The starting design is a 118-residue nanobody (VHH) directed at the PqqA binding protein from Pseudomonadota, and it meets this target with all three CDR loops. Every structure and binding effect described here is computed rather than measured, and may be mistaken.

Target sequence: MSTPDDAPMPRITRHYRLQWEAVQDCHVLLYPEGMVKLNRSAAEILLRCDGTRTVAAIVAELEQAFDTGGLRSEVEDFLGHARHQRWIDA

Starting design: ELQLVESGGGLVQAGGSLTVSCAASGFIFRFAVIGWSRQAPGKERELVAYIYPNGRTYYEDTVKGRFTISRDNAKNTLYLQMNSLKPEDTAMYYCARFRFYQVESYYWGQGTQVTVSG

Predicted starting complex, target first:
Amino acid sequence: MSTPDDAPMPRITRHYRLQWEAVQDCHVLLYPEGMVKLNRSAAEILLRCDGTRTVAAIVAELEQAFDTGGLRSEVEDFLGHARHQRWIDA
Amino acid sequence: ELQLVESGGGLVQAGGSLTVSCAASGFIFRFAVIGWSRQAPGKERELVAYIYPNGRTYYEDTVKGRFTISRDNAKNTLYLQMNSLKPEDTAMYYCARFRFYQVESYYWGQGTQVTVSG
Repeated sequence: MSTPDDAPMPRITRHYRLQWEAVQDCHVLLYPEGMVKLNRSAAEILLRCDGTRTVAAIVAELEQAFDTGGLRSEVEDFLGHARHQRWIDA
Repeated sequence: ELQLVESGGGLVQAGGSLTVSCAASGFIFRFAVIGWSRQAPGKERELVAYIYPNGRTYYEDTVKGRFTISRDNAKNTLYLQMNSLKPEDTAMYYCARFRFYQVESYYWGQGTQVTVSG
């Protein structure tokens, strides 16, 4: 199924970094004044928010990676939260 | 209708082992993130472990290395093997469904009591 030409392609906000922290044993999202600890699933979504994937592509990749289905609504819900928190630009 | 039914709780001596199980119905079990939480008297419910559809697991630090979560998709059953039990593990153990991107559960069973005597 094709997406519209103007479908959003989520991207982590400029100067924020997604990084593995061995001491914390988790991924963190680093920004100028702090950090957010992420669970594995949230990190896997954000790792794919590089501005080159539509939401549909992110969902398809995650469903394959986790051998599951039905992730569209959960991914969209997470992305809505991430936009509200300004972790991503669109 | 969606149901999670825990069983296998009981009394066990410190250092012992116990397996609790959870029978699930009313949803596509093999697609779900499913796991265990526990609540000791007078304390907040805390996450214990969960398992993804692809078999990846998460454990809280307090149980890591002692507890093993597993699932049997053919039987729609979730298990928690608890070894090296401590009195601090005494709690009501709840089977739960988890959202994919959050550790918070959104549906719980009735629970099964595990009591570890010292």

Residues are numbered sequentially along each chain, not by an antibody scheme. In CDR3, binder Phe100 lies among target Ser41, Ile45, Phe66, Leu71 and Glu74, while its neighbour Tyr101 rests against target Glu74, Asp77 and Phe78. In CDR2, Tyr52, Pro53 and Asn54 cover target Ser41 and the stretch from Ala65 to Thr68, and Arg56 of the same loop lies beside target Arg40. Phe31 of CDR1 leans on target Thr68 and Gly69, and framework Lys64 forms a salt bridge with target Asp25.

## Step 1: position 100

The substitution p.Phe100Leu scores far below the starting design. The binder's ring fills a largely nonpolar hollow lined by target Ile45, Phe66 and Leu71, and with leucine the binder cannot be placed reliably. Leucine is hydrophobic too, but smaller and not flat, which suggests that shape matters here as well.

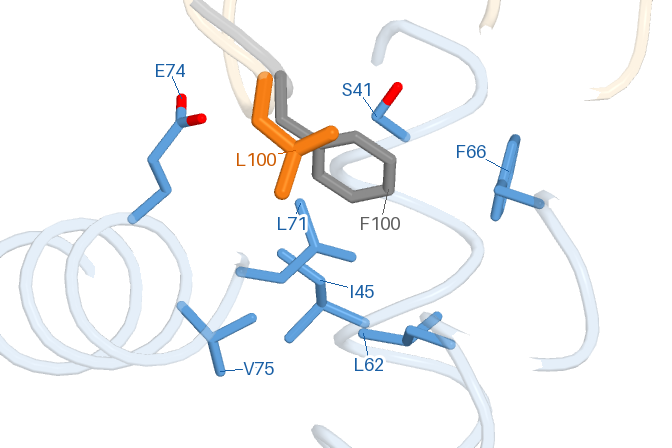
In this overlay of p.Phe100Leu on the earlier pose, the old side chain is gray, the new one orange, and target residues including Ile45, Phe66 and Leu71 blue. Dashes in these pictures mark polar contacts in a single prediction; the discussion ignores those that don't recur across predictions.

## Step 2: position 99

With p.Arg99Trp, computed binding goes down sharply. Arg99 of CDR3 only grazes target Glu74 and Asp77, yet the variant has no dependable docked structure. Direct contact explains little here, though the positive charge may complement those acids from a distance, or the arginine may support the loop's shape.

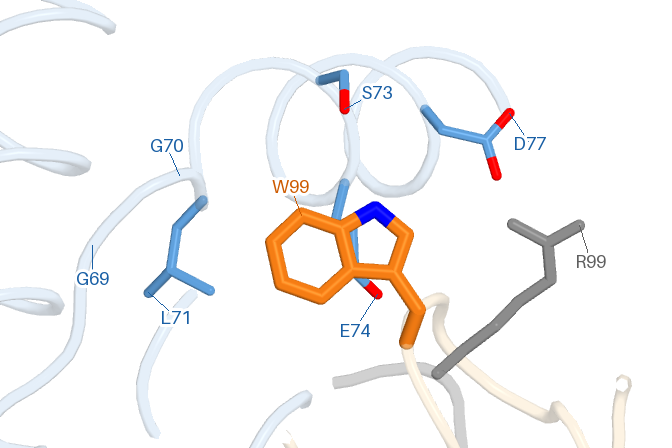
The substitution p.Arg99Trp is laid onto the earlier pose near target Leu71, Glu74 and Asp77.

## Step 3: positions 54 and 99

The pair p.Asn54Leu + p.Arg99Asn ranks far worse than the start. Binder Asn54 hydrogen-bonds to the backbone of target Ala65 and pairs backbone to backbone with target Phe66. Leucine's side chain cannot form hydrogen bonds, and the charge at binder position 99 disappears again. The variant's placement is uncertain, and either substitution could be responsible.

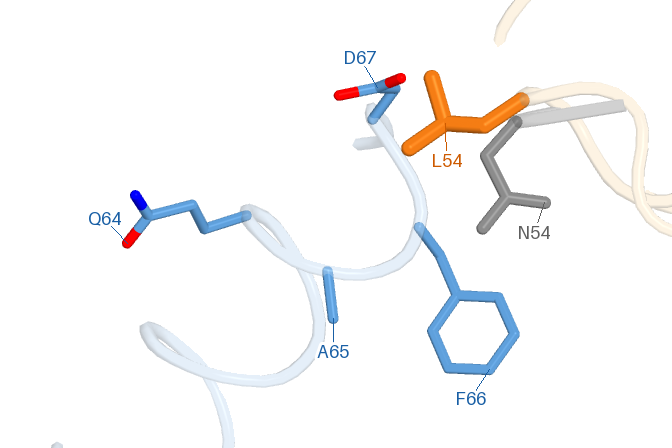
An overlay on the earlier pose shows p.Asn54Leu beside target Ala65, Phe66 and Asp67.

## Step 4: position 52

The p.Tyr52Trp variant is predicted to bind more weakly than the start. In CDR2, Tyr52 hydrogen-bonds to target Ser41 and lies against target Phe66. Tryptophan keeps an aromatic surface but adds bulk and lacks the hydroxyl. It may fit this partly polar spot less well, although no trustworthy pose is available to show it.

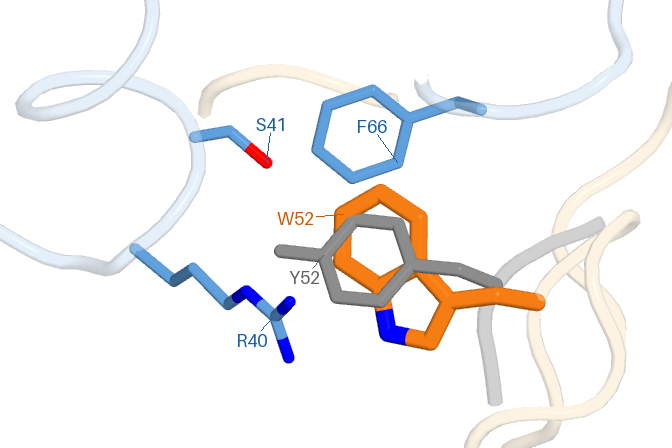
Target Arg40, Ser41 and Phe66 are drawn around p.Tyr52Trp.

## Step 5: position 103

The substitution p.Val103Asp comes out far ahead in the prediction and gives the best design so far. Both valine and aspartate at this CDR3 position merely brush target Asn39. Nearby, binder Tyr101 gains contact with target Ala42 and loses its backbone hydrogen bond to target Asn39. These small shifts do not explain so large a gain; perhaps a charged group suits the edge of the interface or alters how the loop sits.

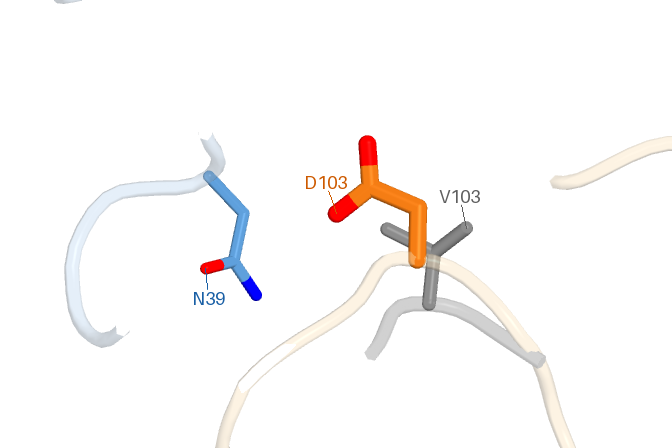
The substitution p.Val103Asp appears next to target Asn39.

## Step 6: position 31

Made on the Asp103 design, p.Phe31Asn scores far below it. Binder Phe31 covers target Thr68 and Gly69, and its backbone hydrogen-bonds to that threonine. The variant finds no convincing position on the target. Losing the ring's surface may be costly in this particular sequence, but there are no new contacts against which to check that idea.

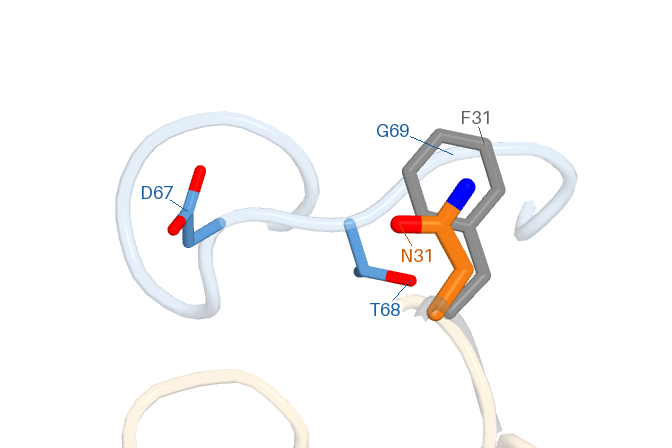
Here p.Phe31Asn is superimposed on the earlier pose with target Asp67, Thr68 and Gly69.

## Step 7: positions 31 and 103

Computed binding goes down with p.Phe31His + p.Asp103Gln. Binder His31 retains the backbone hydrogen bond and contact with target Thr68 but leaves target Gly69. Binder Gln103 settles against target Asn39, to which binder Tyr101 regains its backbone hydrogen bond. Added contacts evidently do not guarantee a better design. The lost negative charge may matter, though this step cannot separate the two substitutions.

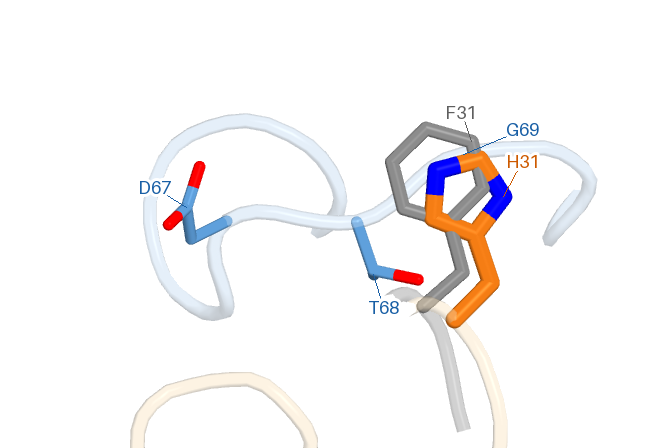
The p.Phe31His substitution is shown with target Asp67, Thr68 and Gly69.

## Step 8: position 52

With p.Tyr52Ser, the design ranks far worse than the best so far. In the Asp103 design, binder Tyr52 touches target Arg40, Ser41 and Phe66 and hydrogen-bonds to both the side chain and backbone of Ser41. Serine keeps a hydroxyl but has neither the ring nor the reach, and no reliable complex emerges. Together with the tryptophan result, this suggests that the site favors tyrosine's particular dimensions.

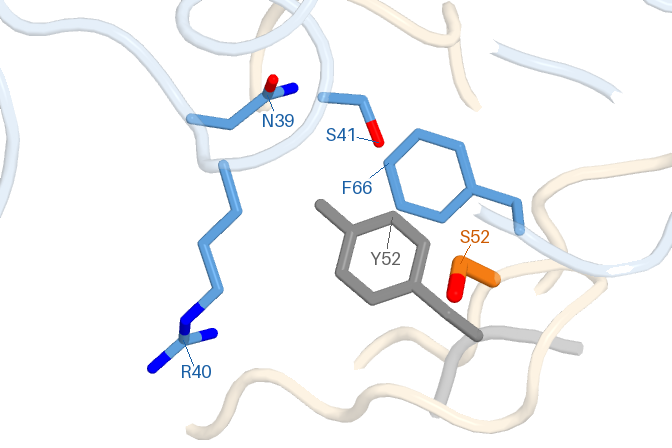
A close-up places p.Tyr52Ser among target Asn39, Arg40, Ser41 and Phe66.

## Step 9: position 31

The p.Phe31Asp variant is predicted to bind much more weakly than the best design so far. The ring over target Thr68 and Gly69 gives way to a short carboxylate, and the binder's position becomes uncertain. A charge is costly to strip of water, and these uncharged loop residues probably offer little in return.

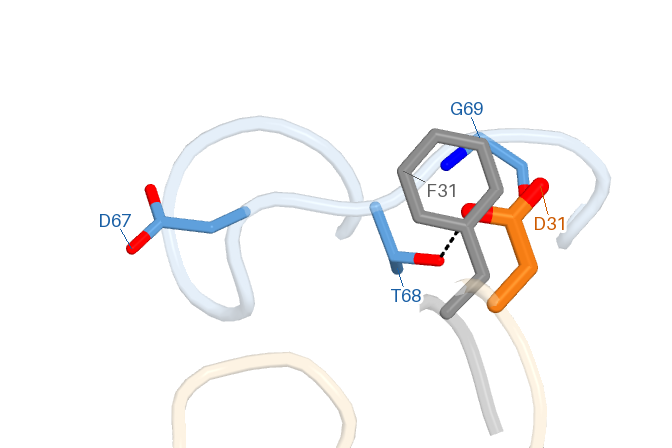
Target Asp67, Thr68 and Gly69 accompany p.Phe31Asp.

## Step 10: position 100

The substitution p.Phe100His comes out far behind in the prediction. Binder Phe100 sets its ring against target Ile45, Phe66 and Leu71 while its backbone hydrogen-bonds to target Asn39, Ser41 and Glu74. The histidine variant cannot be docked with confidence. Its ring is flat but smaller and polar, probably a poor match for this hydrophobic hollow.

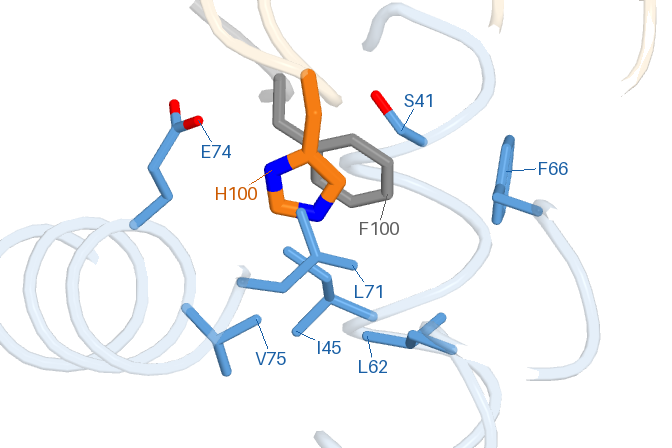
Laid onto the earlier pose, p.Phe100His is seen with target Ile45, Phe66, Leu71 and their neighbours.

## Step 11: position 56

Computed binding goes up with p.Arg56Glu, which joins Asp103 in the best design so far. Arg56 of CDR2 holds its positive charge close to target Arg40, whereas glutamate forms a salt bridge with that residue. Turning repulsion into attraction is the likely reason, and it shows why like charges facing each other across an interface deserve attention.

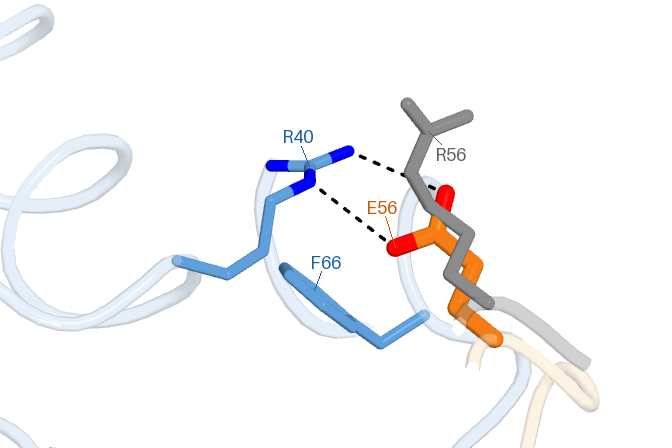
The substitution p.Arg56Glu is drawn with target Arg40 and Phe66.

## Step 12: positions 56 and 101

The combination p.Glu56Asp + p.Tyr101Val scores below the Glu56 design. Binder Asp56 preserves the salt bridge with target Arg40. Binder Val101 still touches target Ala42, Glu74 and Phe78, adding contact with target Ile45 and a backbone hydrogen bond to target Asn39, but it no longer reaches target Asp77.

Elsewhere, binder Phe100 loses contact with target Ile45 and Glu74, and binder Tyr50 loses a hydrogen bond to target Asn39. This disturbance of neighbours may outweigh the gains, though neither substitution is tested alone.

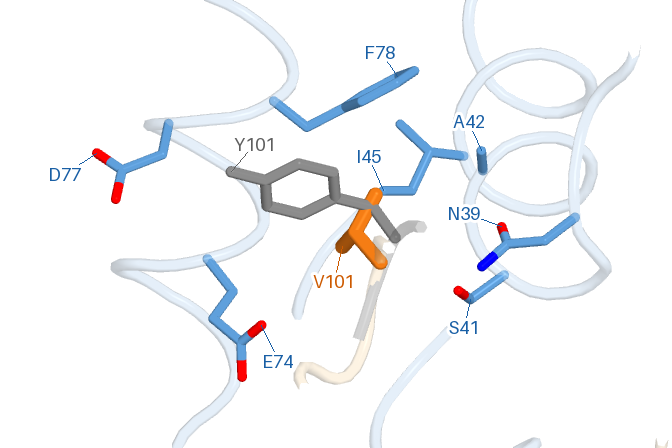
Target Ala42, Ile45, Glu74, Asp77 and Phe78 are among the residues around p.Tyr101Val.

## Step 13: position 101

With p.Tyr101Lys, the design ranks far worse. The binder's tyrosine spreads across target Ala42, Glu74, Asp77 and Phe78, while the lysine variant has no well-defined pose. A positive charge might seem attractive beside the acids, but a flexible chain apparently cannot replace the ring's broad surface.

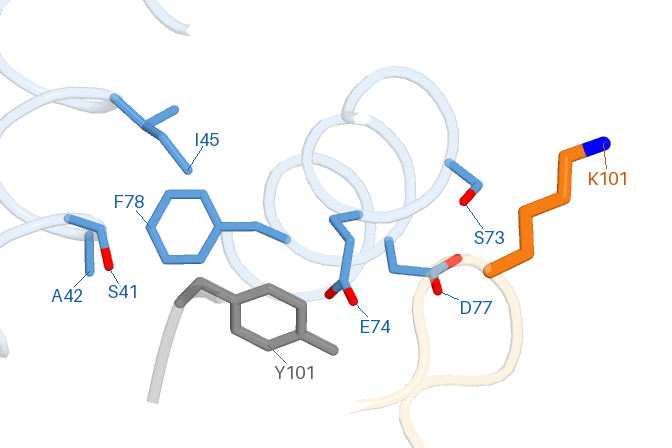
The earlier pose carries an overlay of p.Tyr101Lys near target Ala42, Glu74, Asp77 and Phe78.

## Step 14: position 31

The p.Phe31Ile variant comes out behind the best design so far in the prediction. Binder Ile31 keeps the backbone hydrogen bond and contact with target Thr68 but falls short of target Gly69. Hydrophobicity alone seems insufficient here, and reaching the glycine may count.

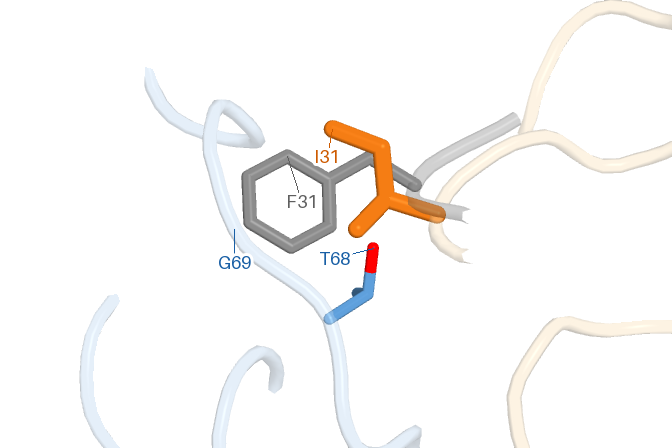
This view shows p.Phe31Ile beside target Thr68 and Gly69.

## Step 15: position 31

On its own, p.Phe31His scores about level with the best design so far, so Phe31 stays. Binder His31 preserves the contacts with target Thr68 and Gly69 and adds a hydrogen bond to the glycine's backbone. A polar residue can therefore serve here. This also points to p.Asp103Gln as the liability in step 7, although binder position 56 differs between the two steps.

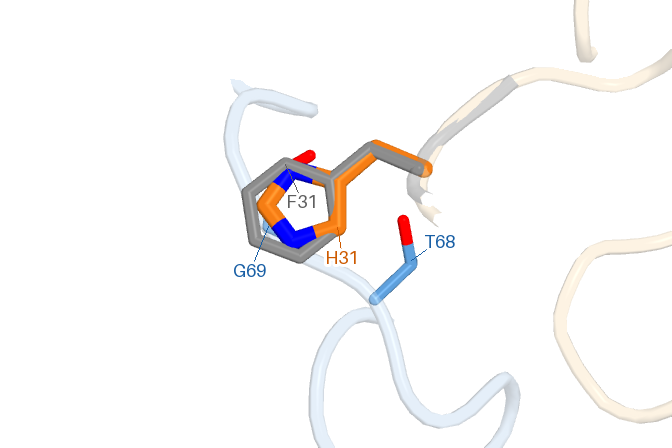
Target Thr68 and Gly69 are shown alongside p.Phe31His.

## Step 16: position 100

Computed binding goes down steeply with p.Phe100Ile. No credible pose replaces the one in which the phenyl ring sits among target Ile45, Phe66 and Leu71. Isoleucine, leucine and histidine all fare badly, suggesting that the hollow needs a side chain that is at once large, flat and nonpolar.

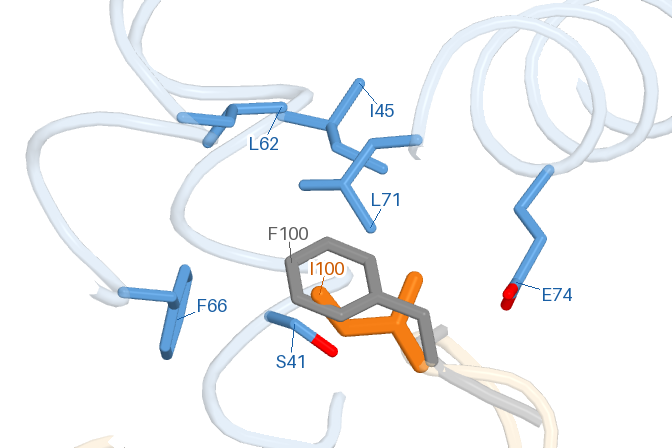
The substitution p.Phe100Ile appears among target residues including Ile45, Phe66 and Leu71.

## Step 17: positions 31 and 102

The pair p.Phe31Asn + p.Gln102Ser is predicted to bind more tightly, and both substitutions enter the best design so far. Binder Asn31 keeps its backbone hydrogen bond to target Thr68, stays against target Gly69, and adds hydrogen bonds to the threonine and to the glycine's backbone. In CDR3, Gln102 only skims target Asn39, whereas Ser102 hydrogen-bonds to it through the binder's backbone. Binder Tyr52 also gains a hydrogen bond to target Asn39, and binder Tyr101 now reaches target His81.

Recall that p.Phe31Asn alone scores far below its parent in step 6. Its effect seems to depend on the rest of the binder, which now includes Glu56 and Ser102, and neither member of the pair can take sole credit.

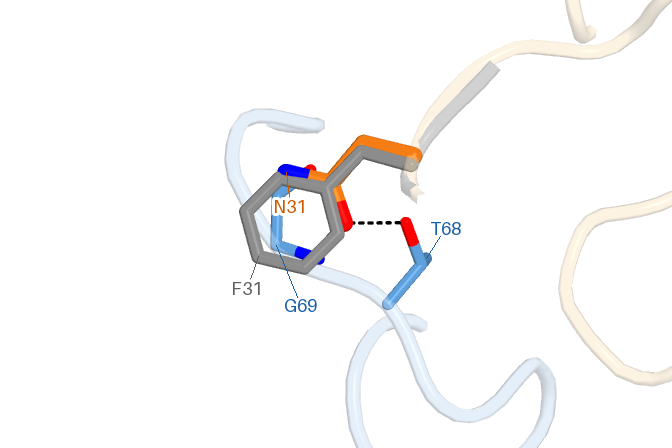
A close-up shows p.Phe31Asn with target Thr68 and Gly69.

## Step 18: position 101

The substitution p.Tyr101Arg ranks far worse than the best design so far. Binder Tyr101 now lies along target Ala42, Glu74, Asp77, Phe78 and His81 and hydrogen-bonds to Asp77; with arginine, the arrangement of the complex is unresolved. As with lysine, a complementary charge appears to be a poor trade for the ring's fit.

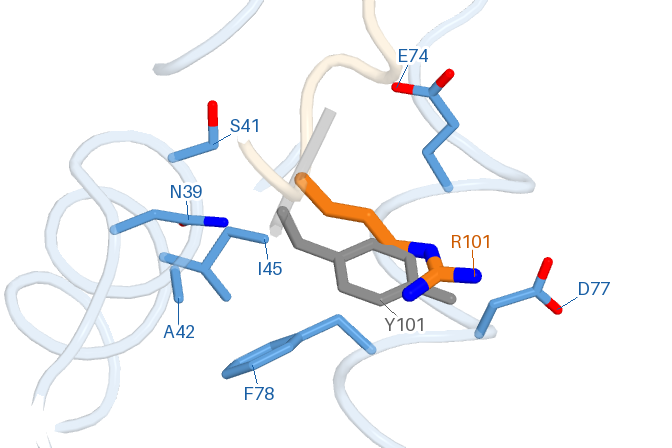
Overlaid on the earlier pose, p.Tyr101Arg is drawn near target Ala42, Glu74, Asp77 and Phe78.

## What this target wants from a binder

The best design overall carries p.Phe31Asn + p.Arg56Glu + p.Gln102Ser + p.Val103Asp. It ranks far better than the start, and its interface is predicted with confidence.

Final design: ELQLVESGGGLVQAGGSLTVSCAASGFIFRNAVIGWSRQAPGKERELVAYIYPNGETYYEDTVKGRFTISRDNAKNTLYLQMNSLKPEDTAMYYCARFRFYSDESYYWGQGTQVTVSG

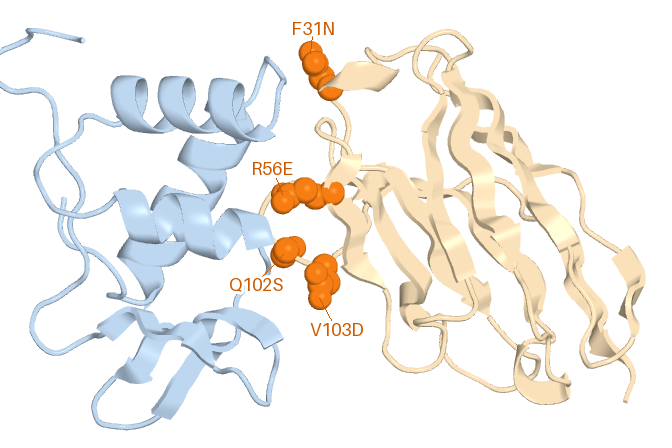
The whole final complex shows the target in pale blue and the binder in pale orange, with side chains that differ from the start as orange spheres.

The predictions favor a binder with an aromatic core: Phe100 in the hollow formed by target Ile45, Phe66 and Leu71, Tyr101 along the target helix bearing Asp77 and Phe78, and Tyr52 over target Ser41. They disfavor aliphatic residues or histidine at binder position 100, positive charges at 101, and either serine or tryptophan at 52. Binder Arg99 is also worth keeping despite its slight contact, as is Asn54, though the evidence for the latter comes only from a paired substitution.

Around that core, the predictions favor polar side chains. Binder position 56 does better with an acid than with a positive charge facing target Arg40, and position 103 prefers aspartate for reasons the contacts leave open. Binder position 31 does best engaging both target Thr68 and Gly69: phenylalanine and histidine serve about equally, isoleucine and especially aspartate fall behind, and asparagine comes out ahead only in the binder that also carries Glu56 and Ser102.